# How a small helical binder sits on a bulb-type lectin domain

## The target and the starting design

The target is a bulb-type lectin domain-containing protein from Aquirhabdus. The binder is a minibinder of 63 residues. Structures and changes in binding alike are computed here, not measured.

Target sequence: MAEKGSMLTLGQRLSAGDSLISPLGNFRLLMQLNGNLVIYARSNHSIVWQSHTTGAGNWALLQSDGNFVVYDPEGSLPLWHSETGRDKVSAERFIALQDDSNLVIYDPSLAPVWSSLGGVVP

Starting binder sequence: MPFPFDPGNTAKYFRFFMQNPRRVKEDPELRRAFREFFRYMRRTYPRSGAARAAEDLYRYLDA

The two are predicted to dock like this:
């Protein structure tokens, strides 16, 4: 079980029990052992966002196509995804957990592609 | 400090600073570099979520 900083780059994953912590420590993104991917406020443990996925051993991946996906343990079923996958490999997207509670997929120009508060950005 | 800022690497600087808040707070050279980066972000992307996220770190430096 590892805290992986505040960001993932392409190809990085959160295994069950792994987490991100926002830069100032106010929020945690946790890949829970029950298979839910959850952002919560560390001050009061309230849930601010969740994938609503279930299943022991689920895991999350920022894929090379730029999609952020929660998979079942075998990697055969996409249980939730950000809907940001592209036909071509998405270069240099990264995902950041922020101290405003938002989880954001950014492109290389710092344009948001998706956020937990707003969904897919047109 | 990286001199000058490379406009093609703005996201690289954003990732570095936002992943290293303690280093930025504790190192005078990194504090100065971040303040210059933040002014650049505010001028160039005044309404962006990334600029607002960087503002949280900026305020943390002065707390």
């Amino acid at each position: 079980m590892a805290e992986k900083g505040s960001m993932l780059t392409l190809g990085q994953r959160l295994s069950a029990g792994d987490s991100l912590i926002s830069p100032l420590g106010n929020f945690r993104l946790l890949m829970q052992l029950n298979g839910n991917l959850v952002i919560y406020a560390r001050s009061n443990h309230s849930i601010v966002w969740q994938s609503h996925t279930t299943g022991a051993g689920n895991w999350a991946l920022l894929q090379s196509d730029g999609n952020f996906v929660v998979y079942d343990p075998e990697g055969s079923l996409p249980l939730w995804h950000s809907e940001t996958g592209r036909d071509k490999v998405s270069a240099e997207r990264f995902i950041a957990l922020q101290d405003d509670s938002n989880l954001v997929i950014y492109d290389p120009s710092l344009a948001p592609v998706w956020s937990s508060l707003g969904g897919v950005v047109p | 400090m990286p001199f000058p800022f490379d406009p093609g690497n703005t996201a690289k600087y954003f990732r570095f600073f936002m992943q290293n808040p303690r280093r930025v707070k504790e190192d005078p050279e990194l504090r100065r570099a971040f303040r210059e980066f933040f002014r650049y972000m505010r001028r160039t992307y005044p309404r962006s979520g990334a600029a607002r996220a960087a503002e949280d770190l900026y305020r943390y430096l002065d707390a």

In the starting model, helix 1 of the binder supplies most of the contacts. Its F14 reaches M7, F94, Y106 and L110 of the target, a largely hydrophobic patch made of strand and loop residues. Around it, T10 and A11 lie near L110, with A11 also against P108, while R15, M18 and Q19 line up along M7. P21, in helix 2, meets P23. M41, in helix 3, touches L110. Helix 4 brings A50 to Y106 and L110, A53 to Q98, and Y60 to L24.

## The hydrophobic centre: F94, Y106 and L110

Trial 1 is the A50L variant of the starting design. Predicted verdict: a severely impaired binder. The binder's A50 sits in helix 4, against Y106 and L110 of the target. With leucine there, the model no longer places the side chain with confidence. Leucine is hydrophobic like its neighbours, so the likelier problem is its size. The starting design remains the current lead.

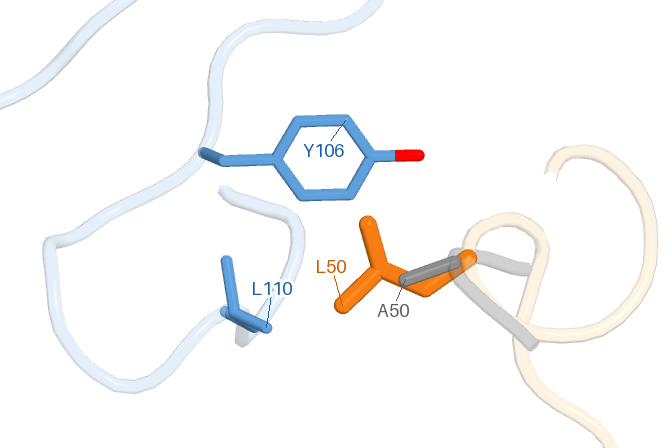
A50L beside target residues Y106 and L110, with the old side chain in gray, the new one in orange and the target in blue. Only one of the repeated predictions is pictured each time, with dashes for its possible hydrogen bonds; the text follows the consensus of the predictions, so the two can differ.

In trial 2 the mutation is F14I. According to the structural model, it strongly decreases binding to the target. F14 touches M7, F94, Y106 and L110 in the current lead, and the isoleucine variant has no reliable placement against any of them. Isoleucine is hydrophobic but smaller and not aromatic, which may leave this patch poorly filled. The lead is unchanged.

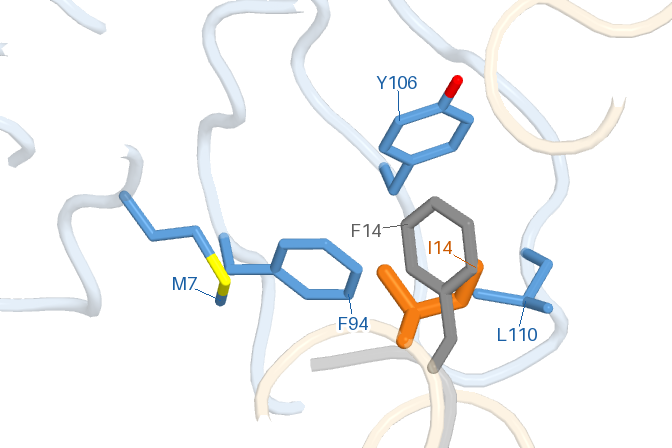
F14I beside target residues M7, F94, Y106 and L110.

Trial 3 combines F14V and R15L. For binding to the target, the pair is predicted to be very harmful. F14 spans the central patch, and its neighbour R15 lies along M7 and F94; neither replacement is confidently positioned. Valine is smaller still than isoleucine and also lacks a ring, a plausible contributor, but the trial cannot separate the two mutations. The lead stands.

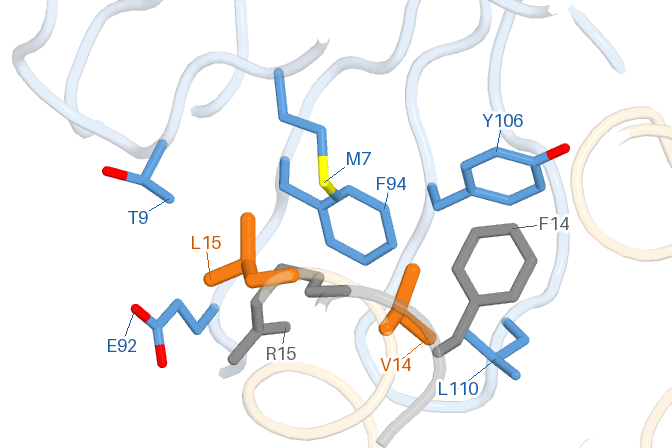
F14V and R15L beside target residues including M7, F94, Y106 and L110.

## Along helix 1, from P108 to P23

Trial 4 joins A11E to Y45H. Predicted verdict: an impaired binder. A11 rests against P108 and L110 of the target, while Y45, in a binder loop, makes only marginal contact with S109. Neither new side chain has a dependable position. Glutamate brings a negative charge to a nonpolar spot, which may be costly, though the share of Y45H is unknown. The lead does not change.

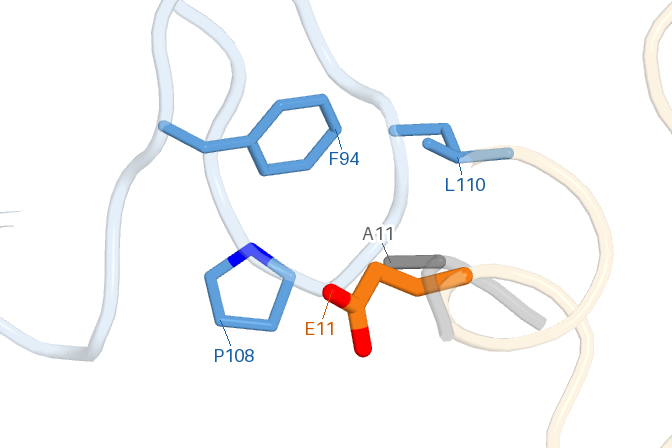
A11E beside target residues F94, P108 and L110.

Trial 5 returns to helix 4 with A50N. According to the structural model, this mutation strongly decreases binding to the target. The contacts of A50 with Y106 and L110 give way to an uncertain placement. Asparagine is polar where leucine is not, but both are larger than alanine, so limited room is the inference that fits both variants. The current lead is kept.

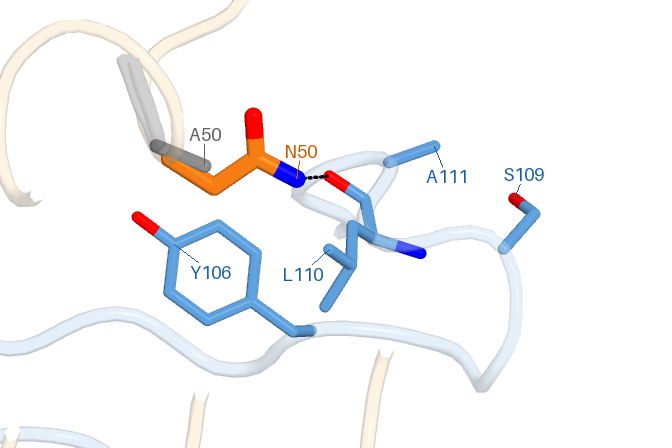
A50N beside target residues Y106, S109, L110 and A111.

Trial 6 pairs T10S with M18F. For binding to the target, the combination is predicted to be harmful. T10 touches L110, and M18 lies between M7 and P23; in the variant, the model commits to no position for either residue. Phenylalanine is stiffer than methionine and may fit less easily between M7 and P23, but the loss cannot be assigned to one mutation. The lead is retained.

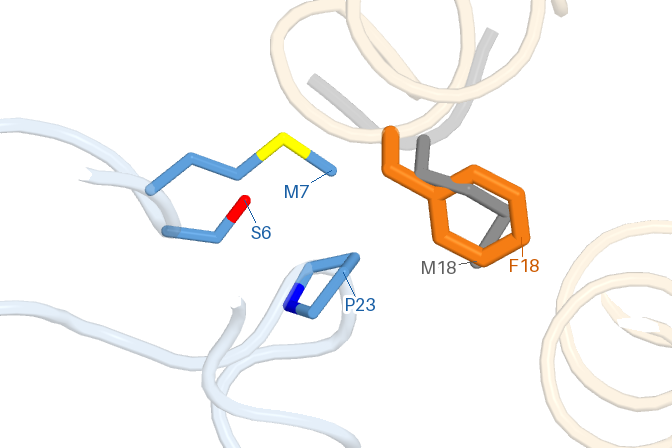
M18F beside target residues S6, M7 and P23.

## The loop at P23

Trial 7 is the P21K variant. Predicted verdict: a severely impaired binder. P21 opens a small proline-to-proline contact with P23 of the target. Lysine has no trustworthy pose there. It replaces a compact, nonpolar side chain with a long, charged one, a likely mismatch for P23. The lead is as before.

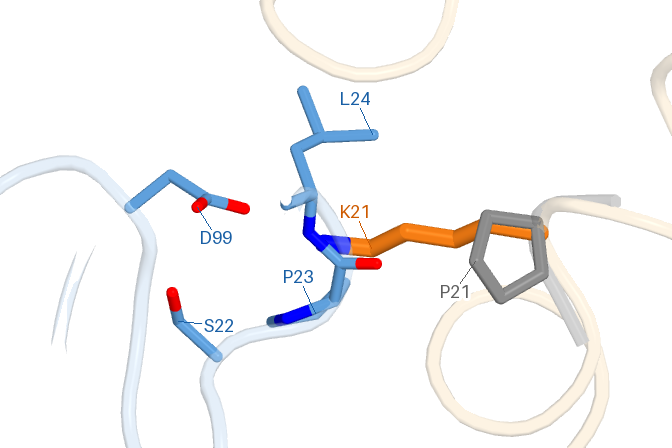
P21K, laid onto the earlier design's pose, beside target residues S22, P23, L24 and D99.

Trial 8 places a different residue at the same position: P21Y. According to the structural model, it strongly decreases binding to the target. The contact with P23 is again replaced by an unresolved placement. Tyrosine carries no charge, so charge alone cannot account for both results; both replacements are, however, much larger than proline. The lead carries forward untouched.

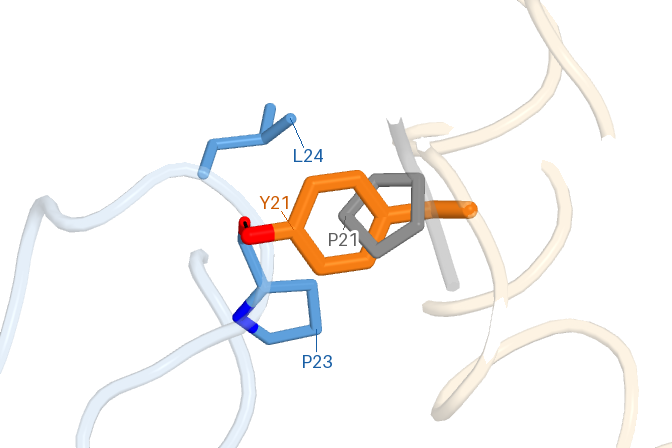
P21Y beside target residues P23 and L24.

## Between the centre and L24

Trial 9 makes F14I and A50I together. For binding to the target, the pair is predicted to be very harmful. These residues meet Y106 and L110 from two different helices, and neither isoleucine is placed with confidence. F14I alone already carries a large predicted loss, and adding bulk at position 50 does not rescue it. The current lead is still the starting design.

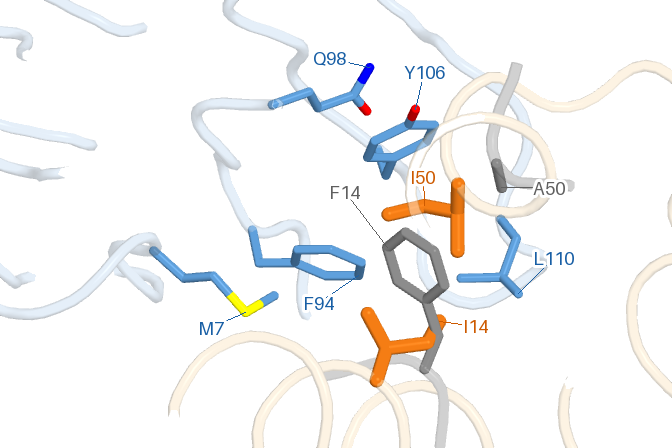
F14I and A50I beside target residues M7, F94, Q98, Y106 and L110.

Trial 10 combines R15M and Y60W. Predicted verdict: an improved binder. The contact partners stay the same: position 15 still lies along M7 and F94, and position 60, in helix 4, still covers L24. Methionine offers these hydrophobic neighbours an uncharged side chain, and tryptophan offers L24 a larger aromatic surface. Either change could help, and the trial does not divide the credit. The double mutant becomes the current lead.

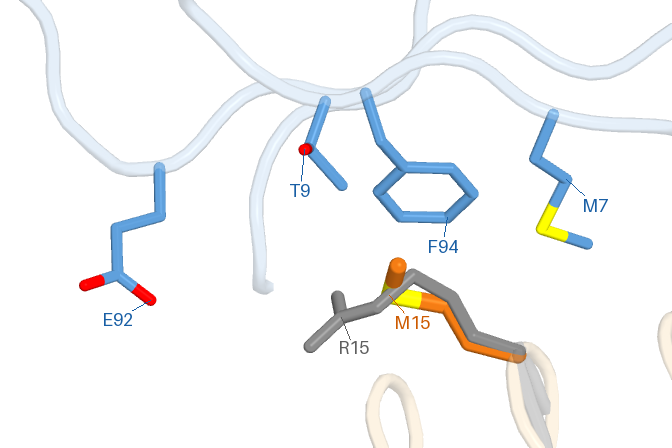
R15M beside target residues M7, T9, E92 and F94.

Trial 11 is F14L, made in this new lead. According to the structural model, it strongly decreases binding to the target. F14 still bridges M7, F94, Y106 and L110, whereas the leucine has no confident position. Like isoleucine and valine, leucine is smaller than phenylalanine and has no ring, which again suggests that this patch needs an aromatic side chain. The lead keeps F14.

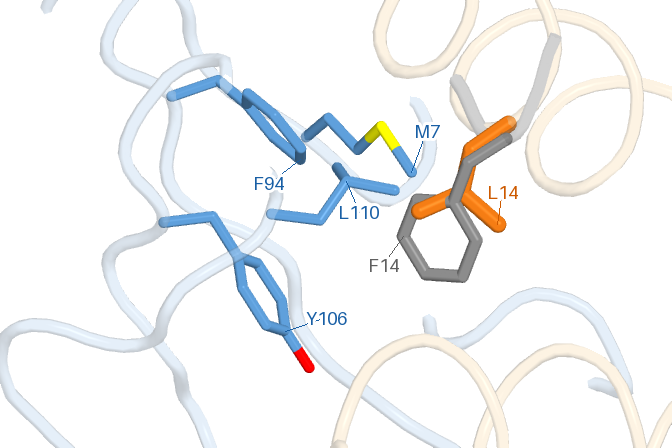
F14L beside target residues M7, F94, Y106 and L110.

## The acidic loop and the centre again

Trial 12 is D56I, in helix 4. For binding to the target, the mutation is predicted to be beneficial. D56 only grazes L24, D99 and D100 of the target. I56 settles firmly against D99 and D100, and the binder's R52 gains a contact with D100. Removing a negative charge from beside two aspartates probably eases repulsion. The variant is the new current lead.

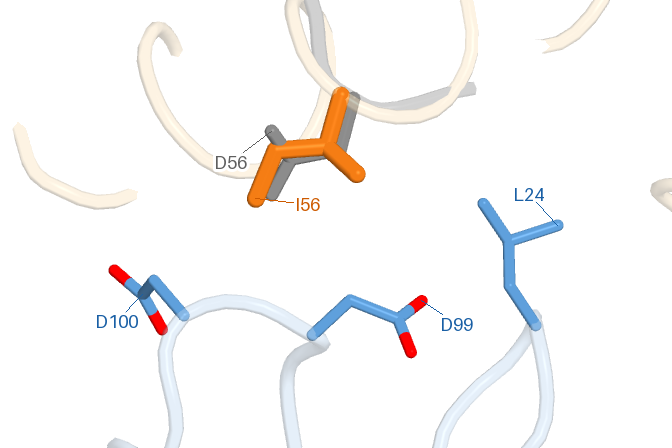
D56I beside target residues L24, D99 and D100.

Trial 13 brings together F14W, Q19T and M41F. Predicted verdict: an impaired binder. Here the contacts are largely preserved: W14 keeps all four partners of F14 and adds A96, T19 stays on M7, and F41 stays on L110. The one recorded loss is between A11 and P108. That is thin evidence for the result, and the contacts do not show which mutation is responsible. The lead from trial 12 stays.

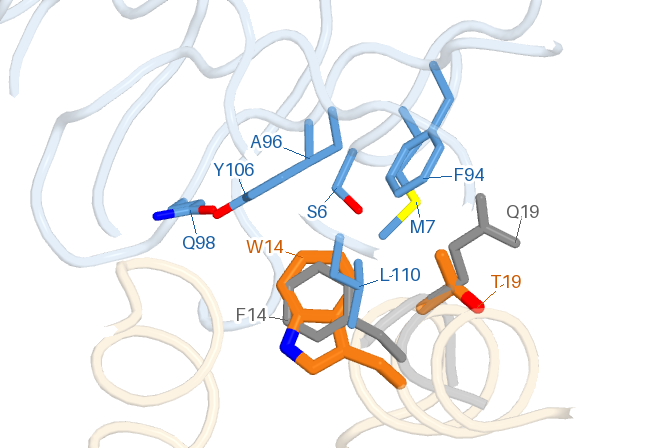
F14W and Q19T beside target residues including M7, F94, A96, Y106 and L110.

## The loop at S109 and L110, and helix 4

Trial 14 is Y45L. According to the structural model, it increases binding to the target. In the current lead, the side chain of Y45 hydrogen-bonds to the backbone of S109. Leucine gives up that bond and rests on L110 instead; T10 gains contact with L110 while M41 loses it. A hydrophobic side chain suits L110, which may outweigh the lost bond. Y45L joins the lead.

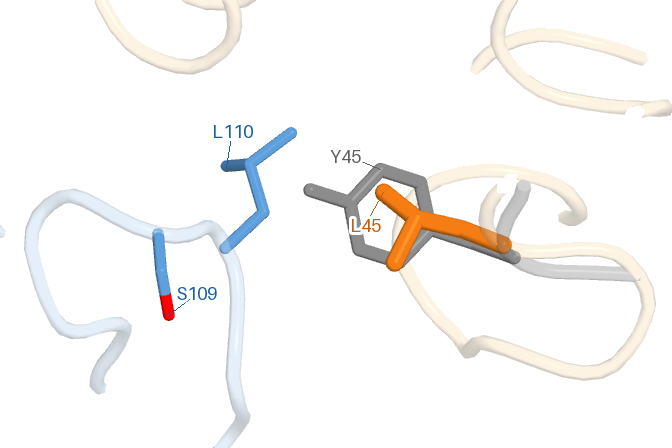
Y45L beside target residues S109 and L110.

Trial 15 is L61A, near the end of helix 4. For binding to the target, the mutation is predicted to be inconsequential. Neither leucine nor alanine makes steady contact with the target, which fits the result. The lead keeps L61.

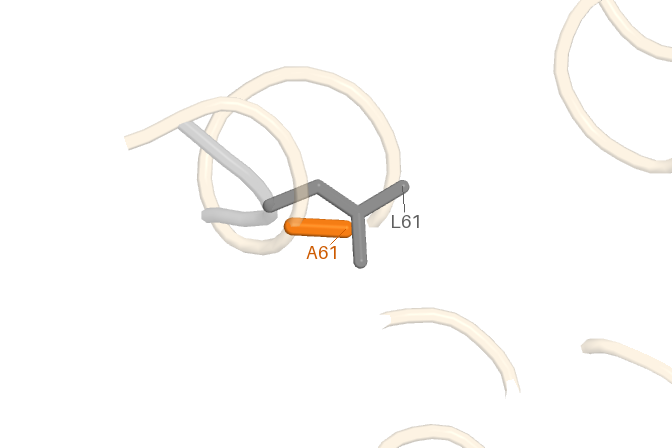
L61A, with no target residue close enough to be drawn.

Trial 16 combines T10P, M41L and G49P. Predicted verdict: an improved binder. P10 touches S109 as well as L110, while position 41 remains marginal at L110. The broadest change is at position 49: G49 hardly meets Q98 and Y106, but P49 makes a backbone hydrogen bond to Q98 and lies against V104, Y106 and P112. A11 gains a backbone-to-backbone hydrogen bond with P108, though A11 and L45 both lose contact with L110. Proline's added nonpolar surface at position 49 is a plausible source of the gain, but the three mutations are not tested apart. This variant takes over the lead.

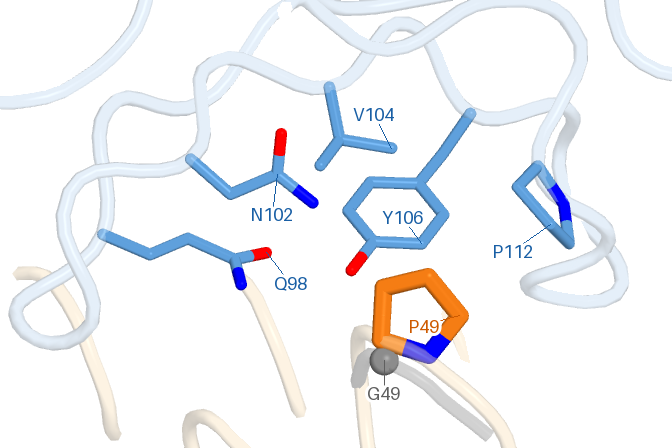
G49P beside target residues Q98, N102, V104, Y106 and P112.

## The overall best design

The variant from trial 16 is the overall best, with a large predicted improvement over the starting design and a confidently modelled interface. It carries T10P, R15M, M41L, Y45L, G49P, D56I and Y60W.

Final binder sequence: MPFPFDPGNPAKYFMFFMQNPRRVKEDPELRRAFREFFRYLRRTLPRSPAARAAEILYRWLDA

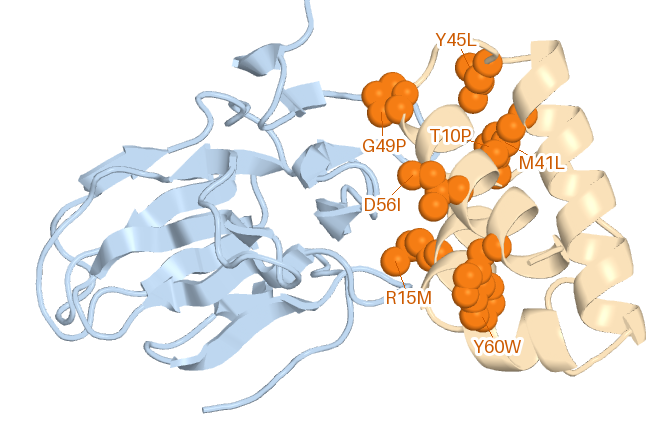
The whole final complex, with the target in pale blue, the binder in pale orange and the side chains that differ from the start as orange spheres.

## What this target wants from a binder

The predictions favor a hydrophobic helix 1 centred on F14. Isoleucine and leucine each fail there alone, and valine fails alongside R15L, so a large aromatic side chain appears necessary. Tryptophan keeps the contacts but is tried only within a losing combination, so it remains unsettled. Beside F14, methionine at position 15 suits M7 and F94, although its benefit is seen only together with Y60W.

Where helix 4 crosses Y106 and L110, the predictions favor a small residue: A50 tolerates neither leucine nor asparagine, and isoleucine fails there together with F14I. P21 is best left as the compact partner of P23, since both lysine and tyrosine bring large predicted losses. At A11, a charge facing P108 and L110 looks unwise, though that evidence is shared with Y45H.

Near D99 and D100, the predictions favor avoiding negative charge; an uncharged isoleucine at position 56 does better than aspartate. Leucine at position 45 is favored over tyrosine near L110, even though its contact there does not persist in the final model. Proline at positions 10 and 49 and tryptophan at position 60 belong to winning combinations, so they are promising rather than proven individually. Position 61, which lies away from the target, appears free to vary between leucine and alanine.